# Design review: a minibinder for a Sphingomonas PDZ protein

The target is a PDZ domain-containing protein from Sphingomonas, possibly just one domain of it.

Target sequence: MRPPAADGTVPGTTAAPTAAPPASGQGVAISQLRQDIGFIPRLEGGRLSGLVVRPIGSGAAFRAAGLREGDIITALGGRPVTGPGDIDRLATDFAQGGSLSITVERGDQTLPLSLQIAASKP

Starting binder, a helical chain of 67 residues: SRKELKKLYELMKEFSKENAGKPIWRRALEDVEKYEKDLLNDPELLRIFVEFWMMDPDFREFLKRKQ

Folding the sequences together gives this model.
């Protein structure tokens, strides 16, 4: 049986706005970002312009962020990347958890990604 | 120290050449060679690069083999 989808709104898109993501508190720990994501600096004009990423370790945080190997992170939390301190600052900035925005260049496109961060441990 | 950073820089270049068959390290090698003057004349920039590379498990393993 192959029922025609009702109108252009199909259950399969499930992109229907599921209510606000459950406040699961399950997000990724900041320490996991460093364990699962390799960051290789990219230079443009003699300055750091982004971080080329690859999965390392288990790769769990890499996949949870929606990253693909070779993506280039240009901003974290809405701020352009400038150095390893940007990663370190995330522990403070997301101490209570939250959604980390990640701007990537993927091929010719700039894409917004997001990753749920778990509240930091004391 | 500037001497330690310069030594690490040469090791970064060597590692990238050995691994240039992989796109990420080929790109890294191209950047390092193209901007060698900028890196060697800007200790803060070089330190930033070294810090990221020292977090990379493959580069860390390479350093262990060089001891």
């Amino acid at each position: 049986m192959r029922p025609p989808a009702a109108d252009g709104t199909v259950p399969g898109t499930t992109a229907a706005p599921t209510a606000a993501p459950p406040a699961s508190g399950q997000g990724v720990a900041i320490s996991q970002l460093r364990q699962d994501i390799g960051f290789i600096p990219r230079l443009e004009g003699g300055r750091l312009s982004g971080l080329v990423v690859r999965p390392i370790g288990s790769g769990a945080a890499f996949r949870a962020a929606g990253l693909r190997e070779g993506d280039i992170i240009t901003a974290l939390g809405g701020r352009p990347v400038t150095g390893p301190g940007d990663i370190d600052r995330l522990a403070t900035d997301f101490a209570q958890g939250g959604s980390l925005s990640i701007t990537v260049e993927r091929g010719d496109q700039t894409l917004p990604l997001s990753l749920q961060i778990a509240a930091s441990k004391p | 120290s500037r001497k330690e950073l310069k030594k690490l820089y040469e090791l970064m270049k060597e590692f990238s050449k050995e691994n240039a068959g992989k796109p990420i390290w080929r790109r890294a090698l191209e950047d390092v060679e193209k901007y060698e003057k900028d890196l060697l004349n800007d200790p803060e920039l070089l330190r930033i690069f070294v810090e990221f590379w020292m977090m990379d498990p493959d580069f860390r393993e390479f350093l262990k083999r060089k001891q």

The site centers on the target's strand from F39 to E44 and the turn at G45 and G46, flanked by target V52, R54, I56 and P84. All structures and effects on binding come from computational prediction, not measurement.

## 1. F52→L

Binder F52, in helix 3, rests against target F39, P41, L51, G83 and P84. With leucine, predicted binding is about as strong as in the starting design, which remains the reference, the best design so far. Leucine keeps target P41, L51 and P84, suggesting that the ring's extra reach is dispensable.

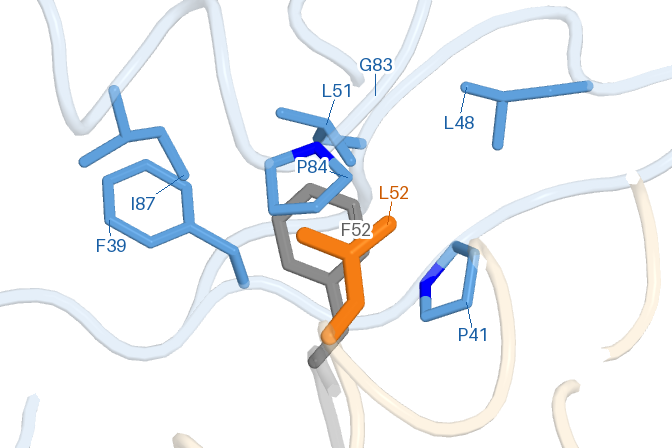
F52→L near target F39, P41, L51 and P84, with the old side chain gray, the new one orange and target residues blue. The close-ups each come from a single predicted structure, whose polar contacts are dashed; only those that persist from model to model count as bonds in the text.

## 2. D38→E + P57→F

Binder D38, in helix 2, touches target G46, while P57, in helix 4, touches target I56. The computed effect on binding is unfavorable, and the pair is dropped. Glutamate keeps its contact but phenylalanine finds no stable partner. That points to the loss of proline, though this variant cannot separate the changes.

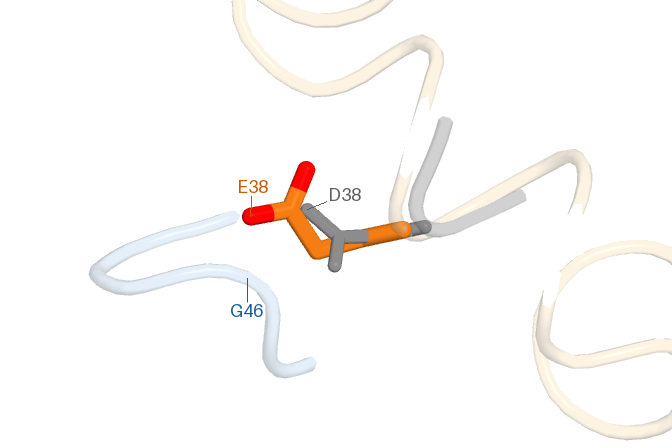
D38→E beside target G46.

## 3. D31→L

Binder D31, in helix 2, hydrogen-bonds to the backbone of target L43. Leucine renders the binder far less potent in predicted binding, and D31 stays. The variant cannot be placed on the target with confidence. Leucine's side chain cannot make the hydrogen bond, which probably anchors the helix to the strand.

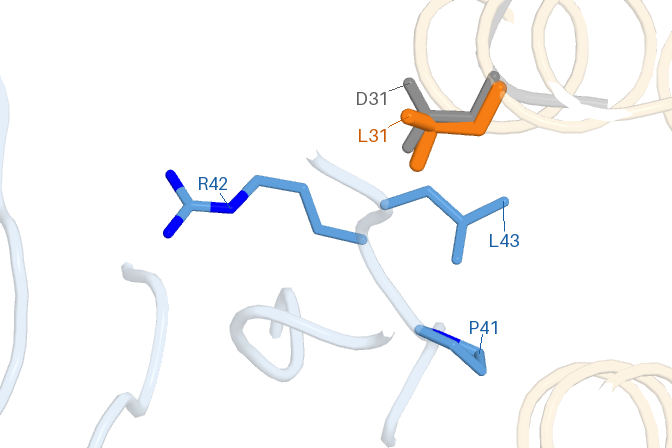
D31→L, overlaid on the reference pose, near target P41, R42 and L43.

## 4. D56→E

Binder D56, in a loop, forms a salt bridge with target R54. The change lowers predicted affinity and is set aside. Glutamate keeps the bridge and reaches target I40, but binder W53 loses target P41. The extra methylene may disturb nearby packing.

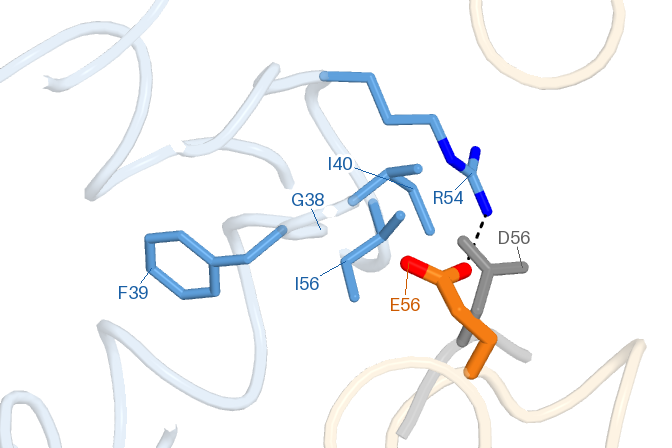
D56→E near target I40, R54 and I56.

## 5. D58→A

Binder D58, in helix 4, also pairs with target R54. The alanine variant is modelled to bind about as strongly as the reference, which stands. Alanine only grazes the arginine, so this bridge seems expendable, perhaps because binder D56 already offers a countercharge.

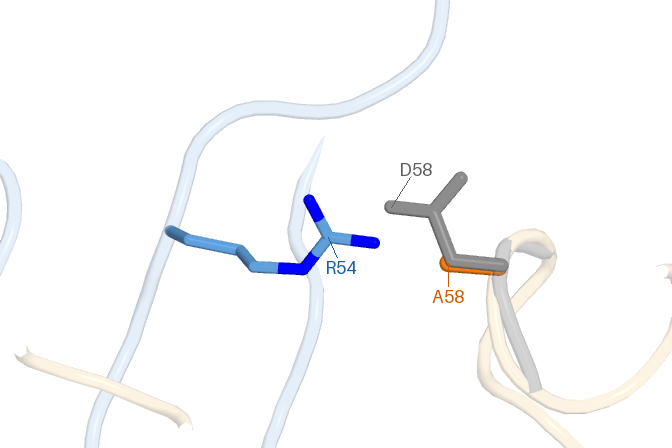
D58→A beside target R54.

## 6. W53→F

Binder W53, in helix 3, lies against target P41. The predicted effect is favorable, and this variant becomes the reference. Phenylalanine keeps that contact, while binder L45 loses target L43. A smaller ring may fit more easily, but the contacts alone do not explain the gain.

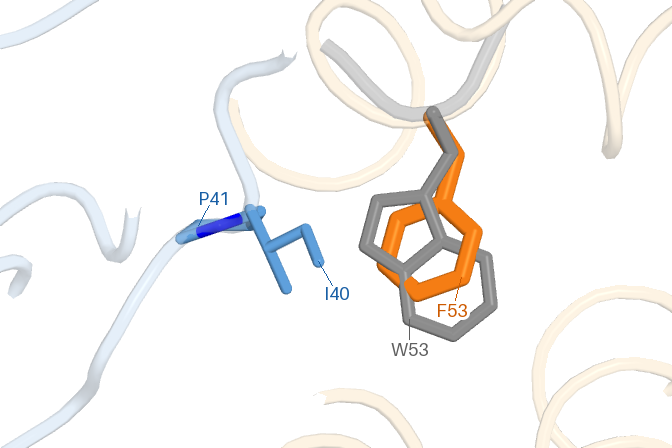
W53→F near target I40 and P41.

## 7. I24→V + F49→V

Binder I24, in helix 2, touches target I40, V52 and R54, and F49, in helix 3, covers target P41 and L43. Together the changes make the binder more potent in predicted binding, and both join F53 in the reference.

Binder V24 trades target R54 for E69 and keeps its other partners, while V49 retains both of its own. Smaller hydrophobic side chains may let the helices settle better against the strand, but neither change can be credited alone.

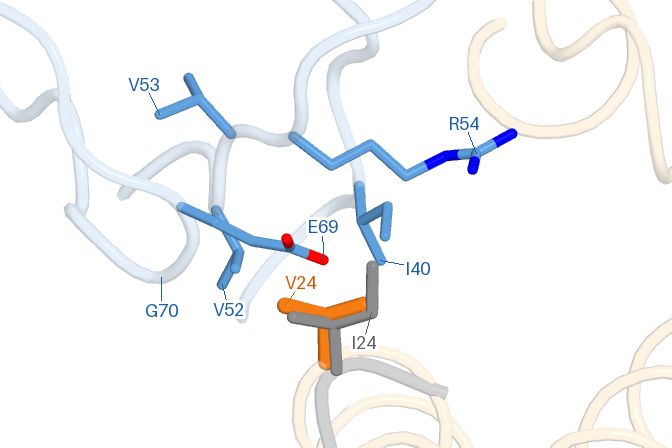
I24→V near target I40, V52, R54 and E69.

## 8. E61→D

Binder E61, in helix 4, has no lasting contact with the target. Shortening it leaves predicted affinity about unchanged, and E61 stays. Aspartate finds no partner either, as seems reasonable for a position outside the interface.

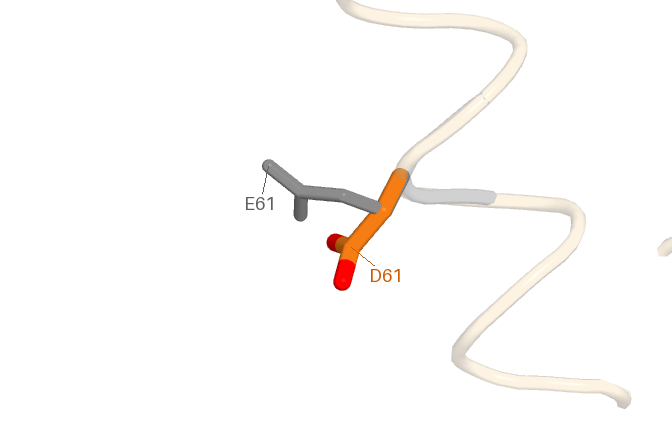
E61→D, with no target residue close enough to draw.

## 9. P57→W

Binder P57 sits against target I56. The tryptophan variant is predicted to bind more weakly than the reference and is discarded. The large ring makes no consistent contact. Proline may supply both a compact fit and a backbone constraint suited to the start of helix 4.

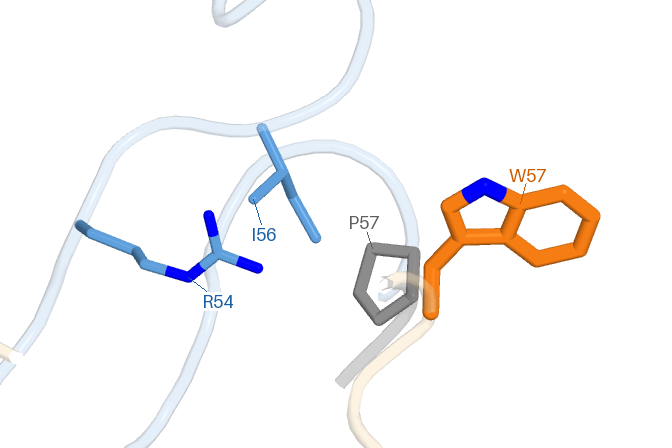
P57→W near target R54 and I56.

## 10. L45→Y + F52→T

Binder L45, in helix 3, now touches target R47, and F52 fills the patch between target P41 and P84. The computed effect is roughly neutral, and neither change is kept.

Tyrosine contacts target L43, G45, G46 and R47, hydrogen-bonding to the G45 and R47 backbones, while threonine retains only target P41. Binder I48 gains target L48, and binder M55 gains target F39 and P84. However, binder Y35 loses its hydrogen bond to target G45, and both it and D38 lose target G46. Gains and losses may cancel.

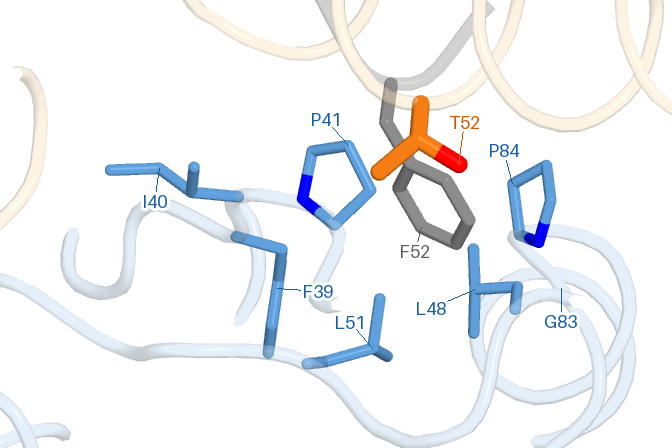
F52→T near target F39, P41, L51 and P84.

## 11. E51→F

Binder E51, in helix 3, leans on target P84. Phenylalanine leaves predicted binding potency much the same, and the reference holds. The contact persists and binder F52 gains target I87, so position 51 apparently does not need its charge.

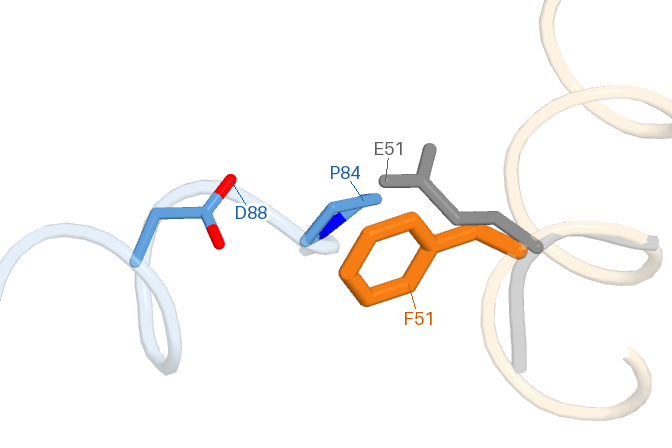
E51→F near target P84 and D88.

## 12. L45→E

Binder L45 lies alongside target R47. Glutamate keeps modelled affinity about level and is not adopted. It still touches that arginine and hydrogen-bonds to the backbone of target L48, but binder V49 loses target L43. The lost packing may offset the new bond.

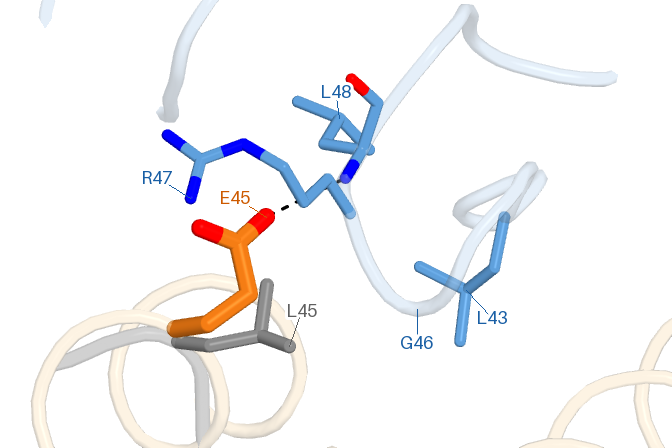
L45→E near target L43, R47 and L48.

## 13. Y35→R

Binder Y35, in helix 2, spans target L43 through G46 and hydrogen-bonds to the G45 backbone. The arginine variant is expected to bind about as strongly as the reference, which is retained. Arginine touches only target L43 and E44, suggesting that the bond to the turn is not essential.

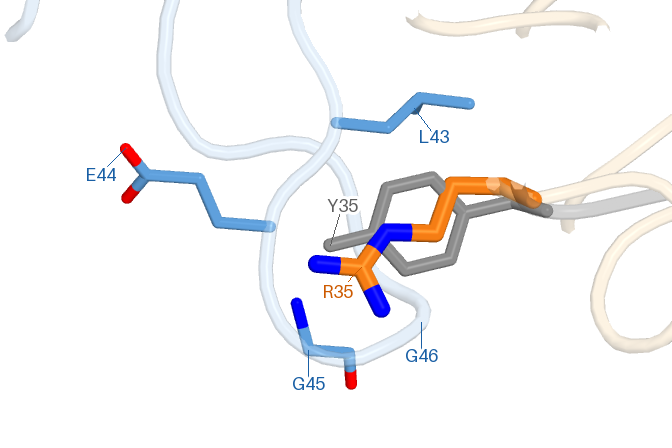
Y35→R near target L43, E44, G45 and G46.

## 14. D38→E

Binder D38 touches target G46. Made alone, this change has essentially no predicted effect, and D38 stays. Glutamate preserves both charge and contact. This further implicates P57→F in variant 2, although the reference has since changed.

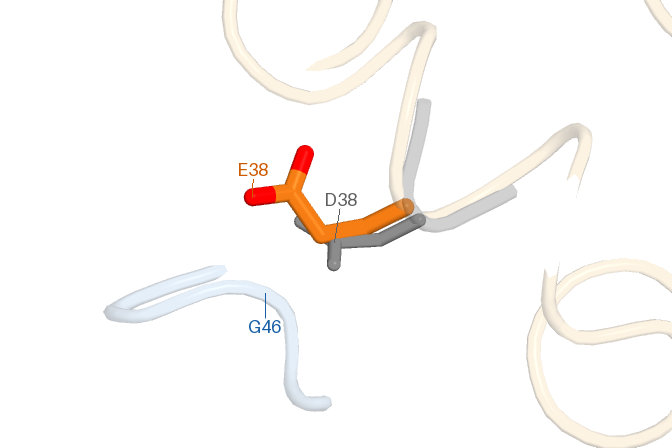
D38→E next to target G46.

## 15. Y35→F + P57→M

Binder Y35 packs along and hydrogen-bonds to the target's turn, and P57 meets target I56. The pair makes the binder less potent in modelled binding and is dropped. Phenylalanine keeps the packing without the hydrogen bond, while methionine has no steady partner. Since Y35→R sheds that bond without evident cost, replacing proline is the likelier cause, though it is not isolated here.

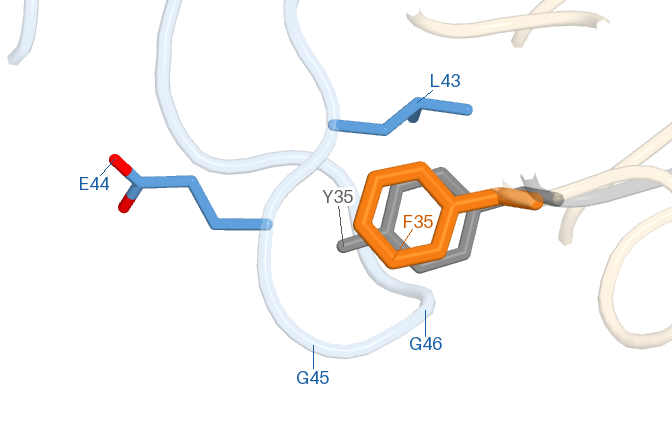
Y35→F near target L43, E44, G45 and G46.

## 16. D38→F + L39→Y

In helix 2, binder D38 touches target G46 and binder L39 touches target L43. The changes lower predicted affinity and are not kept.

Phenylalanine reaches target G45 and G46, and tyrosine stays on target L43. Binder L45 gains packing against that leucine, but D31 and V49 lose theirs. Binder R27 also parts from the like-charged target R42. The two rings may crowd the area around target L43 enough to outweigh any relief of repulsion.

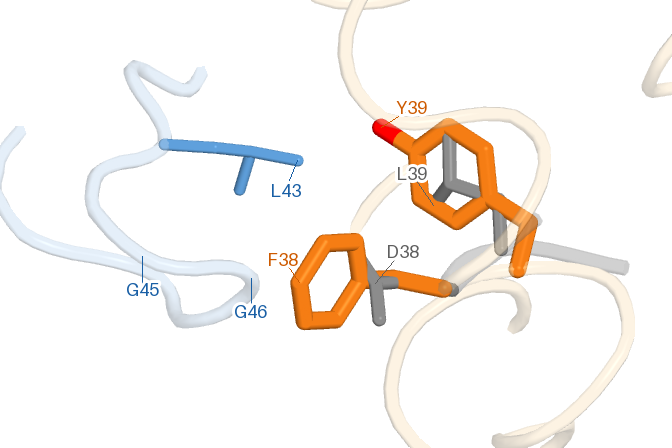
D38→F + L39→Y near target L43, G45 and G46.

## 17. L45→F + E51→K

Binder L45 contacts target R47, and binder E51 contacts target P84. Predicted binding is about as strong as in the reference, which stands. Phenylalanine touches target L43, G46 and R47, and lysine keeps target P84. Binder L39 loses target L43 and binder V49 loses target P41, so packing seems merely redistributed.

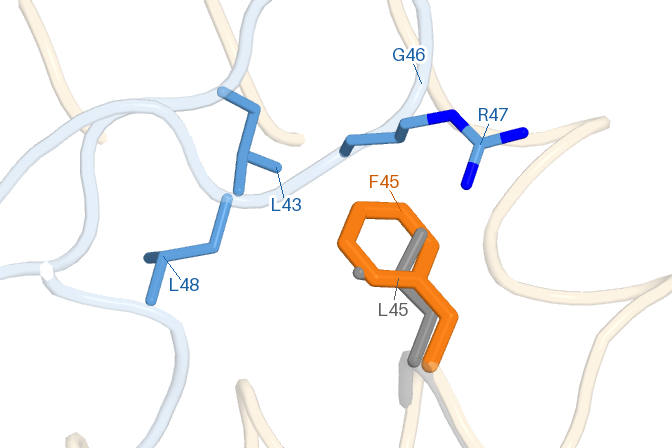
L45→F near target L43, G46, R47 and L48.

## The final design and what the target wants

The best design is variant 7, carrying I24→V + F49→V + W53→F. Its interface is modelled with confidence, and its predicted binding is far better than the starting binder's.

Final sequence: SRKELKKLYELMKEFSKENAGKPVWRRALEDVEKYEKDLLNDPELLRIVVEFFMMDPDFREFLKRKQ

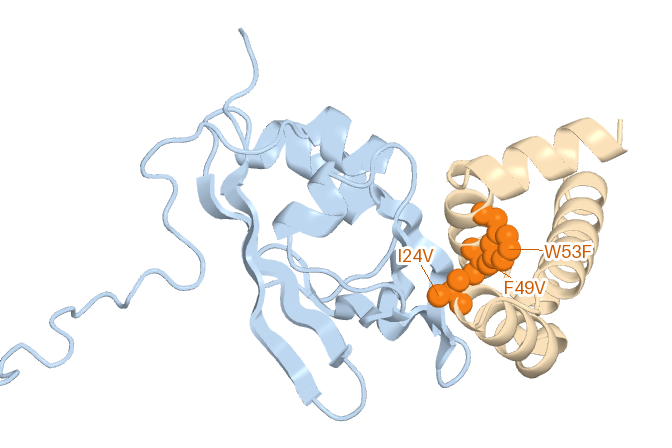
The final complex, with the target pale blue, the binder pale orange and the changed side chains V24, V49 and F53 as orange spheres.

The predictions favor keeping three binder residues: above all D31, bonded to the backbone of target L43, then the short acidic D56 at target R54 and the compact P57 at target I56. Around target I40, P41 and L43, they favor trimmed hydrophobic side chains, with phenylalanine at binder position 53 and valines at 24 and 49, the latter tested only together.

Binder positions 35, 45, 51, 52, 58 and 61 appear more tolerant, and extra contacts from 45 bring no predicted gain. The predictions argue against leucine at 31, glutamate at 56, larger hydrophobic residues at 57, and paired aromatic rings at 38 and 39.